The binder covers a largely helical face of a tetratricopeptide repeat protein from Haemophilus influenzae, where leucines lie among polar and charged side chains. It is a nanobody, with three variable loops (CDR1 to CDR3) on a framework. Every structure and binding effect here is computed, and nothing is measured.

Target: MEAANKGDYQTALKLLQPLAAQGHAKAQFNLGTMYHNGEGVKRDLSKAKEWLRKACDKDNKKARDTLKM

Starting binder: QVQLVESGGGLVQAGGSLRLSCAASGRTSSDDTYGWFRQAPGKERDIVAAILPSEGLTYYADSVKGRFTISRDNAKNTVYLQMNSLKPEDTAVYYCNAVDIWLPVPDMKFSWGQGTQVTVSS

Numbering runs sequentially along each chain, without an antibody scheme. Each design mutates the template, the best binder so far.

## Design 1: Ala50 and Ile101

How does binding shift, if at all, with glutamate in place of Ala50 and phenylalanine in place of Ile101?

Result: Predicted binding hardly shifts, and the template stays. CDR2's Glu50 reaches target Leu15 and Leu19. CDR3's Phe101 meets target Leu16, Leu19 and Lys26 but loses a backbone hydrogen bond to Asn30, perhaps offsetting the added packing.

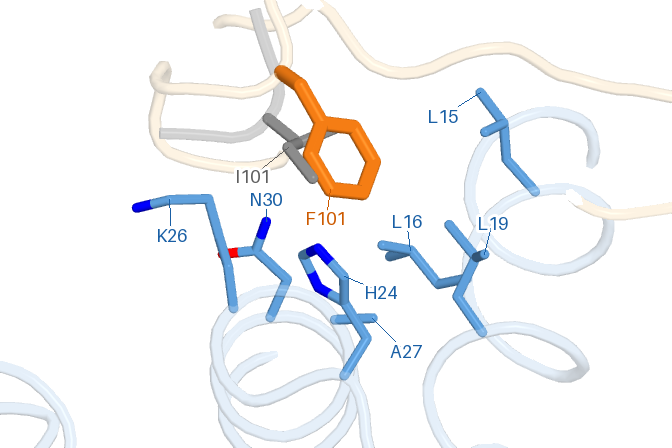
Phenylalanine in place of Ile101 near target Leu16, Leu19 and Lys26, with the old side chain gray, the new orange and the target blue. These views use one predicted model apiece and draw its polar contacts as dashes; the description keeps to bonds found in a majority of the models.

## Design 2: Tyr59 and Ile101

Would lysine in place of Tyr59 and threonine in place of Ile101 be a step backward?

Result: Yes, predicted binding worsens, and no reliable pose emerges. CDR2's Tyr59 rests on target Pro18 and Gln22, a patch that may suit a charge poorly, though threonine could share the blame.

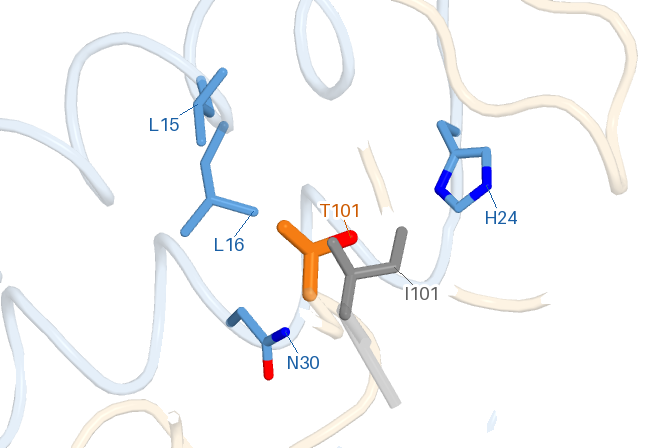
Threonine in place of Ile101, near target Leu16 and Asn30.

## Design 3: Met108 and Phe110

With asparagine in place of Met108 and tyrosine in place of Phe110, how would the binder fare?

Result: Likely far worse than the template, with no dependable pose. In CDR3, Met108 only grazes the target, while Phe110 nestles against target Asp8, Thr11 and Ala12, where an extra hydroxyl may not fit.

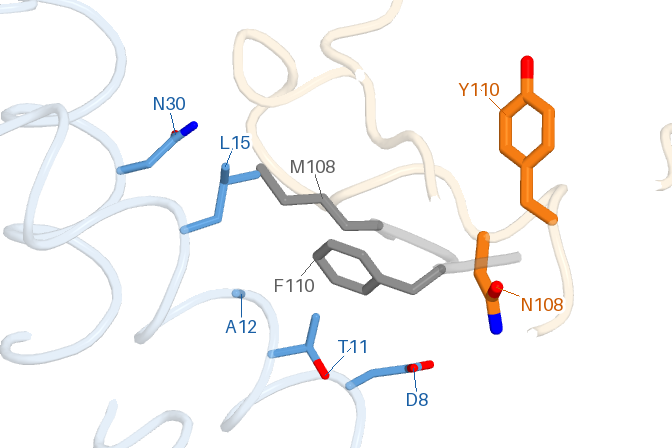
Tyrosine in place of Phe110 and asparagine in place of Met108, overlaid on the earlier pose near target Asp8, Thr11 and Ala12.

## Design 4: Leu52 and Ile101

What happens to affinity with isoleucine in place of Leu52 and asparagine in place of Ile101?

Result: Predicted affinity holds about steady, so the template stays. CDR2's Ile52 keeps leucine's contacts with target Leu19 and His24. Asn101 makes no lasting contact, but neighboring Trp102 picks up target Leu16 and His24, possibly compensating.

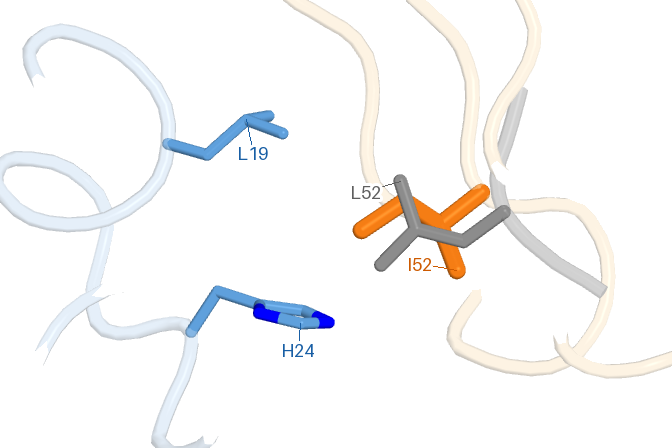
Isoleucine in place of Leu52, near target Leu19 and His24.

## Design 5: CDR2 and Phe110

How is binding affected by isoleucine in place of Ala50, alanine in place of Tyr59, and glycine in place of both Thr58 and Phe110?

Result: Its predicted favorability drops sharply, and the pose is uncertain. Ala50 and Thr58 only brush the target, so removing two well-packed aromatic rings is the likelier cause.

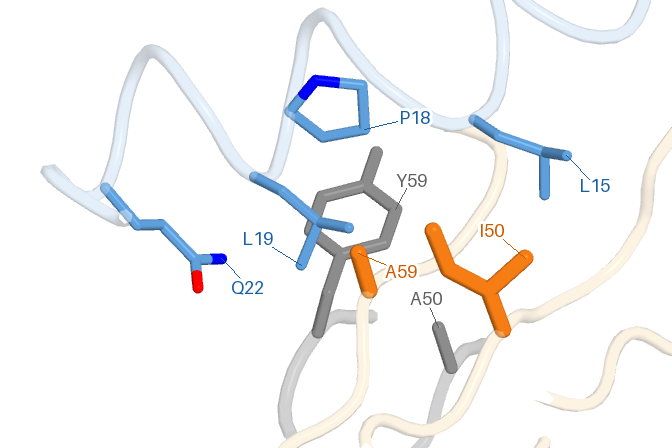
Alanine in place of Tyr59 and isoleucine in place of Ala50, near target Leu15, Pro18 and Gln22.

## Design 6: Leu57 and Phe110

How does isoleucine in place of Leu57, with serine in place of Phe110, stack up against the template?

Result: Behind it in predicted binding, without a trustworthy pose. CDR2's Leu57 lies against target His24, and isoleucine preserves its greasy character. Small, polar serine is the stronger suspect, since it cannot fill phenylalanine's space.

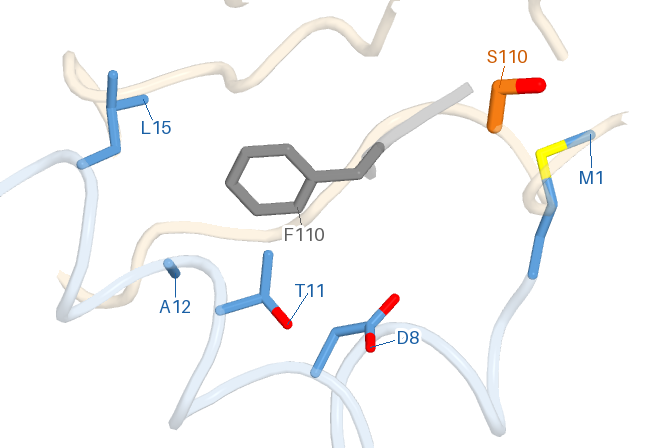
Serine in place of Phe110, near target Asp8, Thr11 and Ala12.

## Design 7: Along CDR3

How does binding shift with tyrosine in place of both Val105 and Pro106, histidine in place of Met108 and asparagine in place of Lys109?

Result: Predicted binding shifts far downward, with no convincing pose. Val105 fits against target Tyr9, Asn30 and Met34, and Pro106 against Glu39. Two large rings may crowd this area.

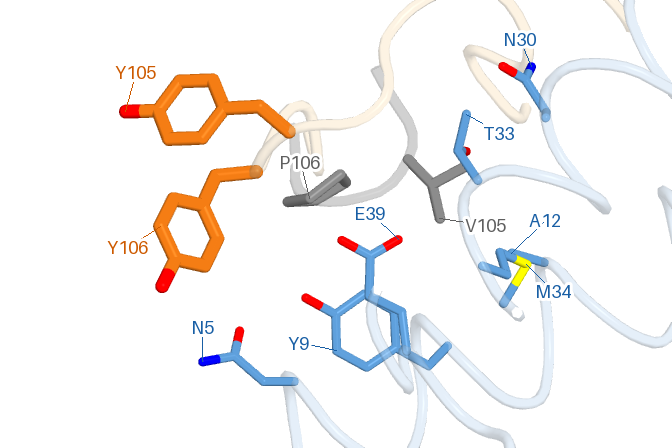
Tyrosine in place of Val105 and Pro106, overlaid on the earlier pose near target Tyr9, Met34 and Glu39.

## Design 8: Leu52 and Tyr59

Would valine in place of Leu52 and methionine in place of Tyr59 set the binder back?

Result: No, it is a predicted step forward and becomes the template. Val52 keeps target Leu19 but releases His24, while Met59 retains Pro18 and Gln22. Flexible, nonpolar methionine may fit more comfortably, though the contacts don't explain the gain.

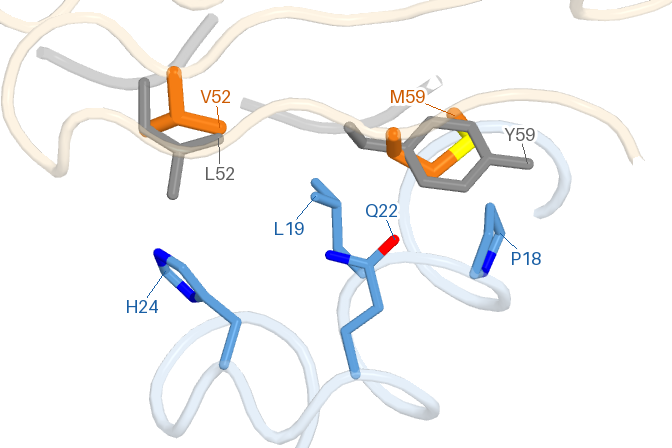
Methionine in place of Tyr59 and valine in place of Leu52, near target Pro18, Leu19 and Gln22.

## Design 9: Glu55 and Phe110

Were the binder to carry glycine in place of Glu55 and glutamate in place of Phe110, how would it fare?

Result: Likely far worse, and its placement is uncertain. CDR2's Glu55 merely skims target His24. Glu110 would trade ring packing for a negative charge beside target Asp8, probably the greater cost.

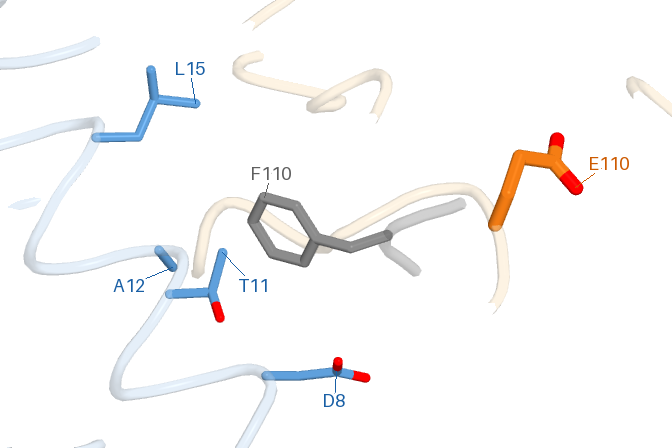
Glutamate in place of Phe110, overlaid on the earlier pose near target Asp8, Thr11 and Ala12.

## Design 10: Leu57 and Asp107

How does affinity respond to isoleucine in place of Leu57 and arginine in place of Asp107?

Result: Predicted affinity rises, and both mutations join the template. Ile57 loosens its hold on target Leu19 and His24, while binder Glu55 gains a hydrogen bond to His24. CDR3's Arg107 grazes target Met1 and Glu2, and reversing the charge may suit that acidic neighbor.

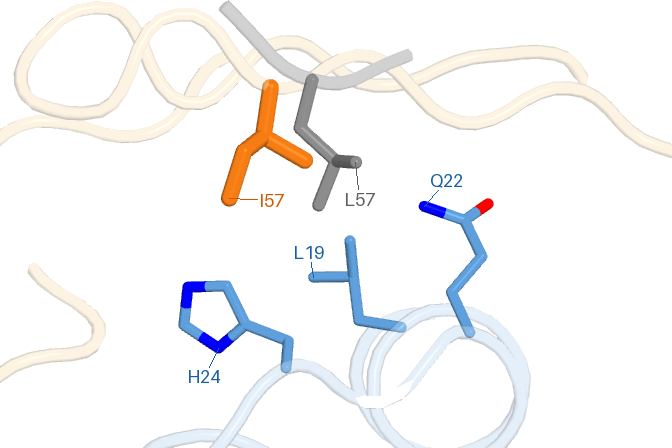
Isoleucine in place of Leu57, near target Leu19, Gln22 and His24.

## Design 11: Ile101 and Pro106

How do leucine in place of Ile101 and aspartate in place of Pro106 affect binding?

Result: Predicted favorability goes down. Leu101 adds packing on target Leu16. However, Asp106 loses proline's backbone hydrogen bond with target Ala4 and brings negative charge near Glu39. Binder Glu55 also loses its hydrogen bond.

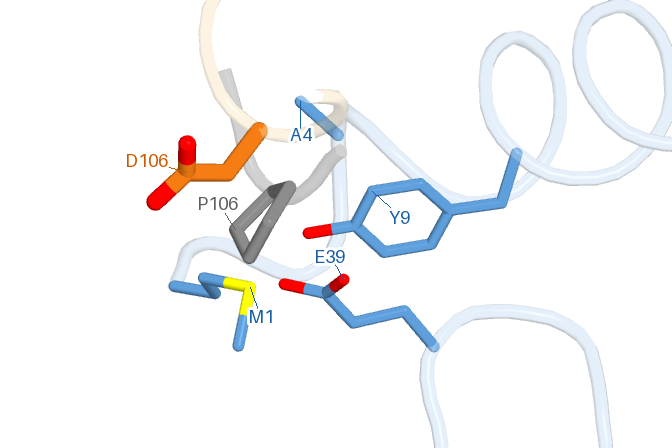
Aspartate in place of Pro106, near target Ala4, Tyr9 and Glu39.

## Design 12: Ile101 and Val105

Where does leucine in place of Ile101, with proline in place of Val105, stand against the template?

Result: Behind it in predicted binding. Leu101 reaches target Leu15 and Leu16, but Pro105 loses Tyr9, and hydrogen bonds to target Ala4 and His24 disappear. Rigid proline may reshape the loop.

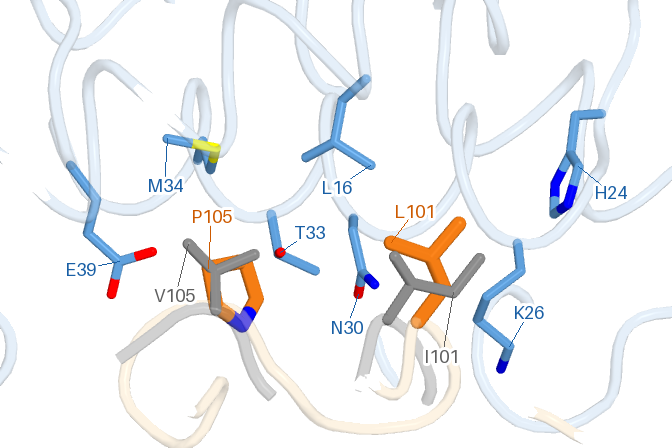
Proline in place of Val105 and leucine in place of Ile101, near target Leu16, Asn30 and Met34.

## Design 13: CDR1 and CDR3

How does binding shift with phenylalanine in place of Asp32, leucine in place of Ile101, tyrosine in place of Trp102 and aspartate in place of Pro106?

Result: Predicted binding shifts upward, and all four enter the template. CDR1's Phe32 makes no stable target contact, and Tyr102 keeps tryptophan's contact with target Lys26. Leu101 and Asp106 preserve backbone bonds to target Asn30 and Ala4, though Asp106 remains near Glu39. Design 11 differs only at positions 32 and 102, so one or both make the difference, for reasons the contacts leave unclear.

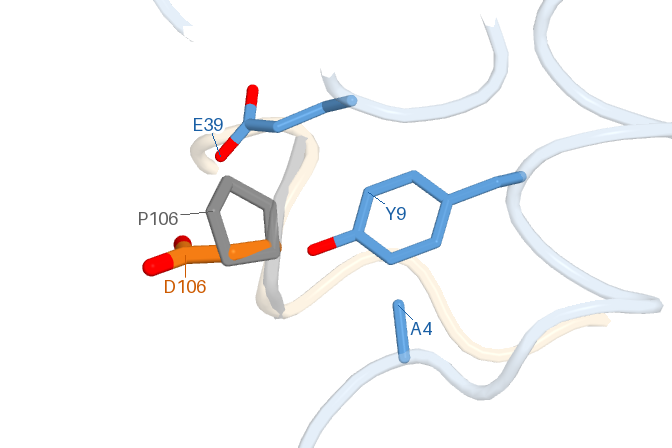
Aspartate in place of Pro106, near target Ala4, Tyr9 and Glu39.

## Design 14: Ala50 and CDR3

Would proline in place of Ala50, isoleucine in place of Val105, glutamine in place of Arg107 and leucine in place of Phe110 be a step backward?

Result: Yes, predicted binding worsens greatly. Pro50 still just brushes target Leu15, Ile105 loses Asn30, and Gln107 releases Met1. Leu110 keeps only target Thr11, giving up Asp8, Ala12 and Leu15, which suggests greasiness cannot replace the ring's shape.

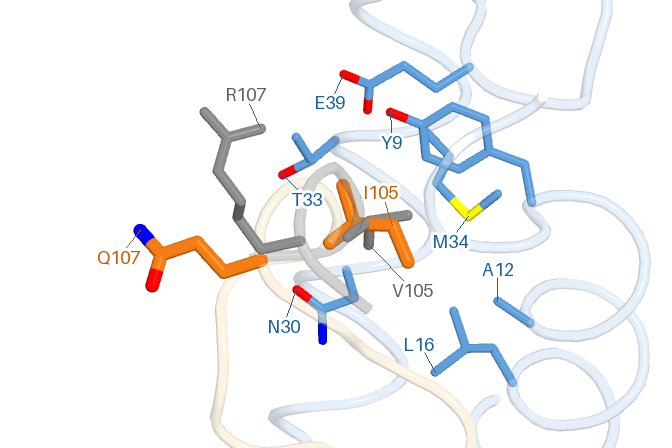
Isoleucine in place of Val105 and glutamine in place of Arg107, with target Tyr9, Asn30 and Met34.

## Design 15: Asn97 and Arg107

How would the binder fare with serine in place of Asn97 and tyrosine in place of Arg107?

Result: Likely worse than the template. At CDR3's base, Ser97 loses a faint touch on target Thr11. Tyr107 loses target Met1 and removes a positive charge that may complement the acidic surface nearby.

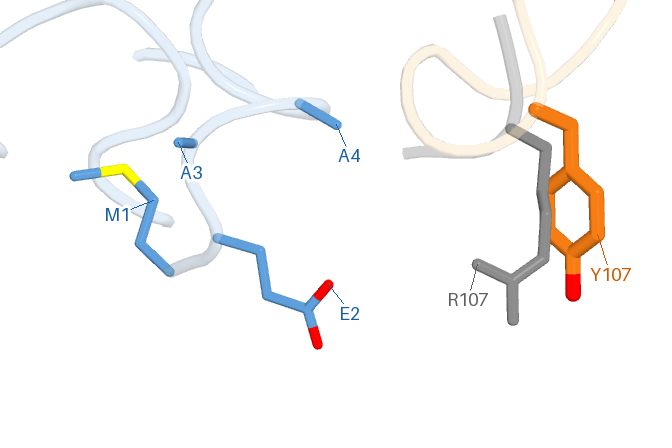
Tyrosine in place of Arg107, near target Met1 and Glu2.

## Design 16: Leu103 and Lys109

What happens to affinity with proline in place of Leu103 and arginine in place of Lys109?

Result: Predicted affinity falls. Pro103 gives up target Met1. Arg109 loses lysine's packing on target Glu2 and salt bridge with Asp8, so charge alone seems insufficient, though proline may also distort CDR3.

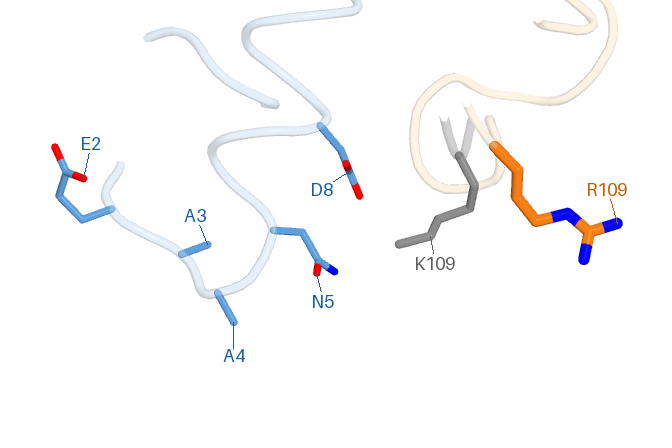
Arginine in place of Lys109, near target Glu2 and Asp8.

## What this target wants

Design 13 is the best overall, predicted to bind far better than the start. It carries the mutations of designs 8, 10 and 13.

Final binder: QVQLVESGGGLVQAGGSLRLSCAASGRTSSDFTYGWFRQAPGKERDIVAAIVPSEGITMYADSVKGRFTISRDNAKNTVYLQMNSLKPEDTAVYYCNAVDLYLPVDRMKFSWGQGTQVTVSS

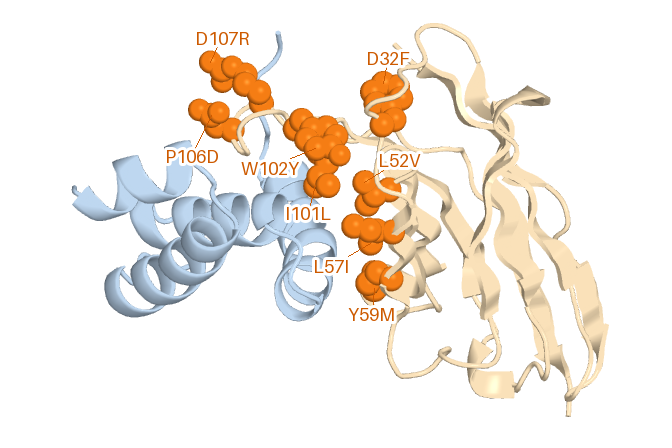
The final complex, with target pale blue, binder pale orange and mutated side chains as orange spheres.

The predictions favor keeping binder Phe110 against target Asp8, Thr11, Ala12 and Leu15. Every design replacing it fares worse, though always alongside other mutations. They also favor compact Val105 against target Tyr9 and Met34, and nonpolar Val52 and Met59 around target Leu19 and Pro18. Binder position 101 is more tolerant.

Around this packing, the models favor binder Lys109 and Arg107 near the target's acidic N-terminus, Glu55 at target His24, and backbone bonds to target Ala4 and Asn30. The framework contributes too, with Glu44 pairing with target Lys14, and Phe37 and Trp112 covering target Thr11.

The predictions argue against lysine or alanine at binder position 59, bulky rings at 105 and 106, and new prolines in CDR3, although all these lessons come from combined mutations.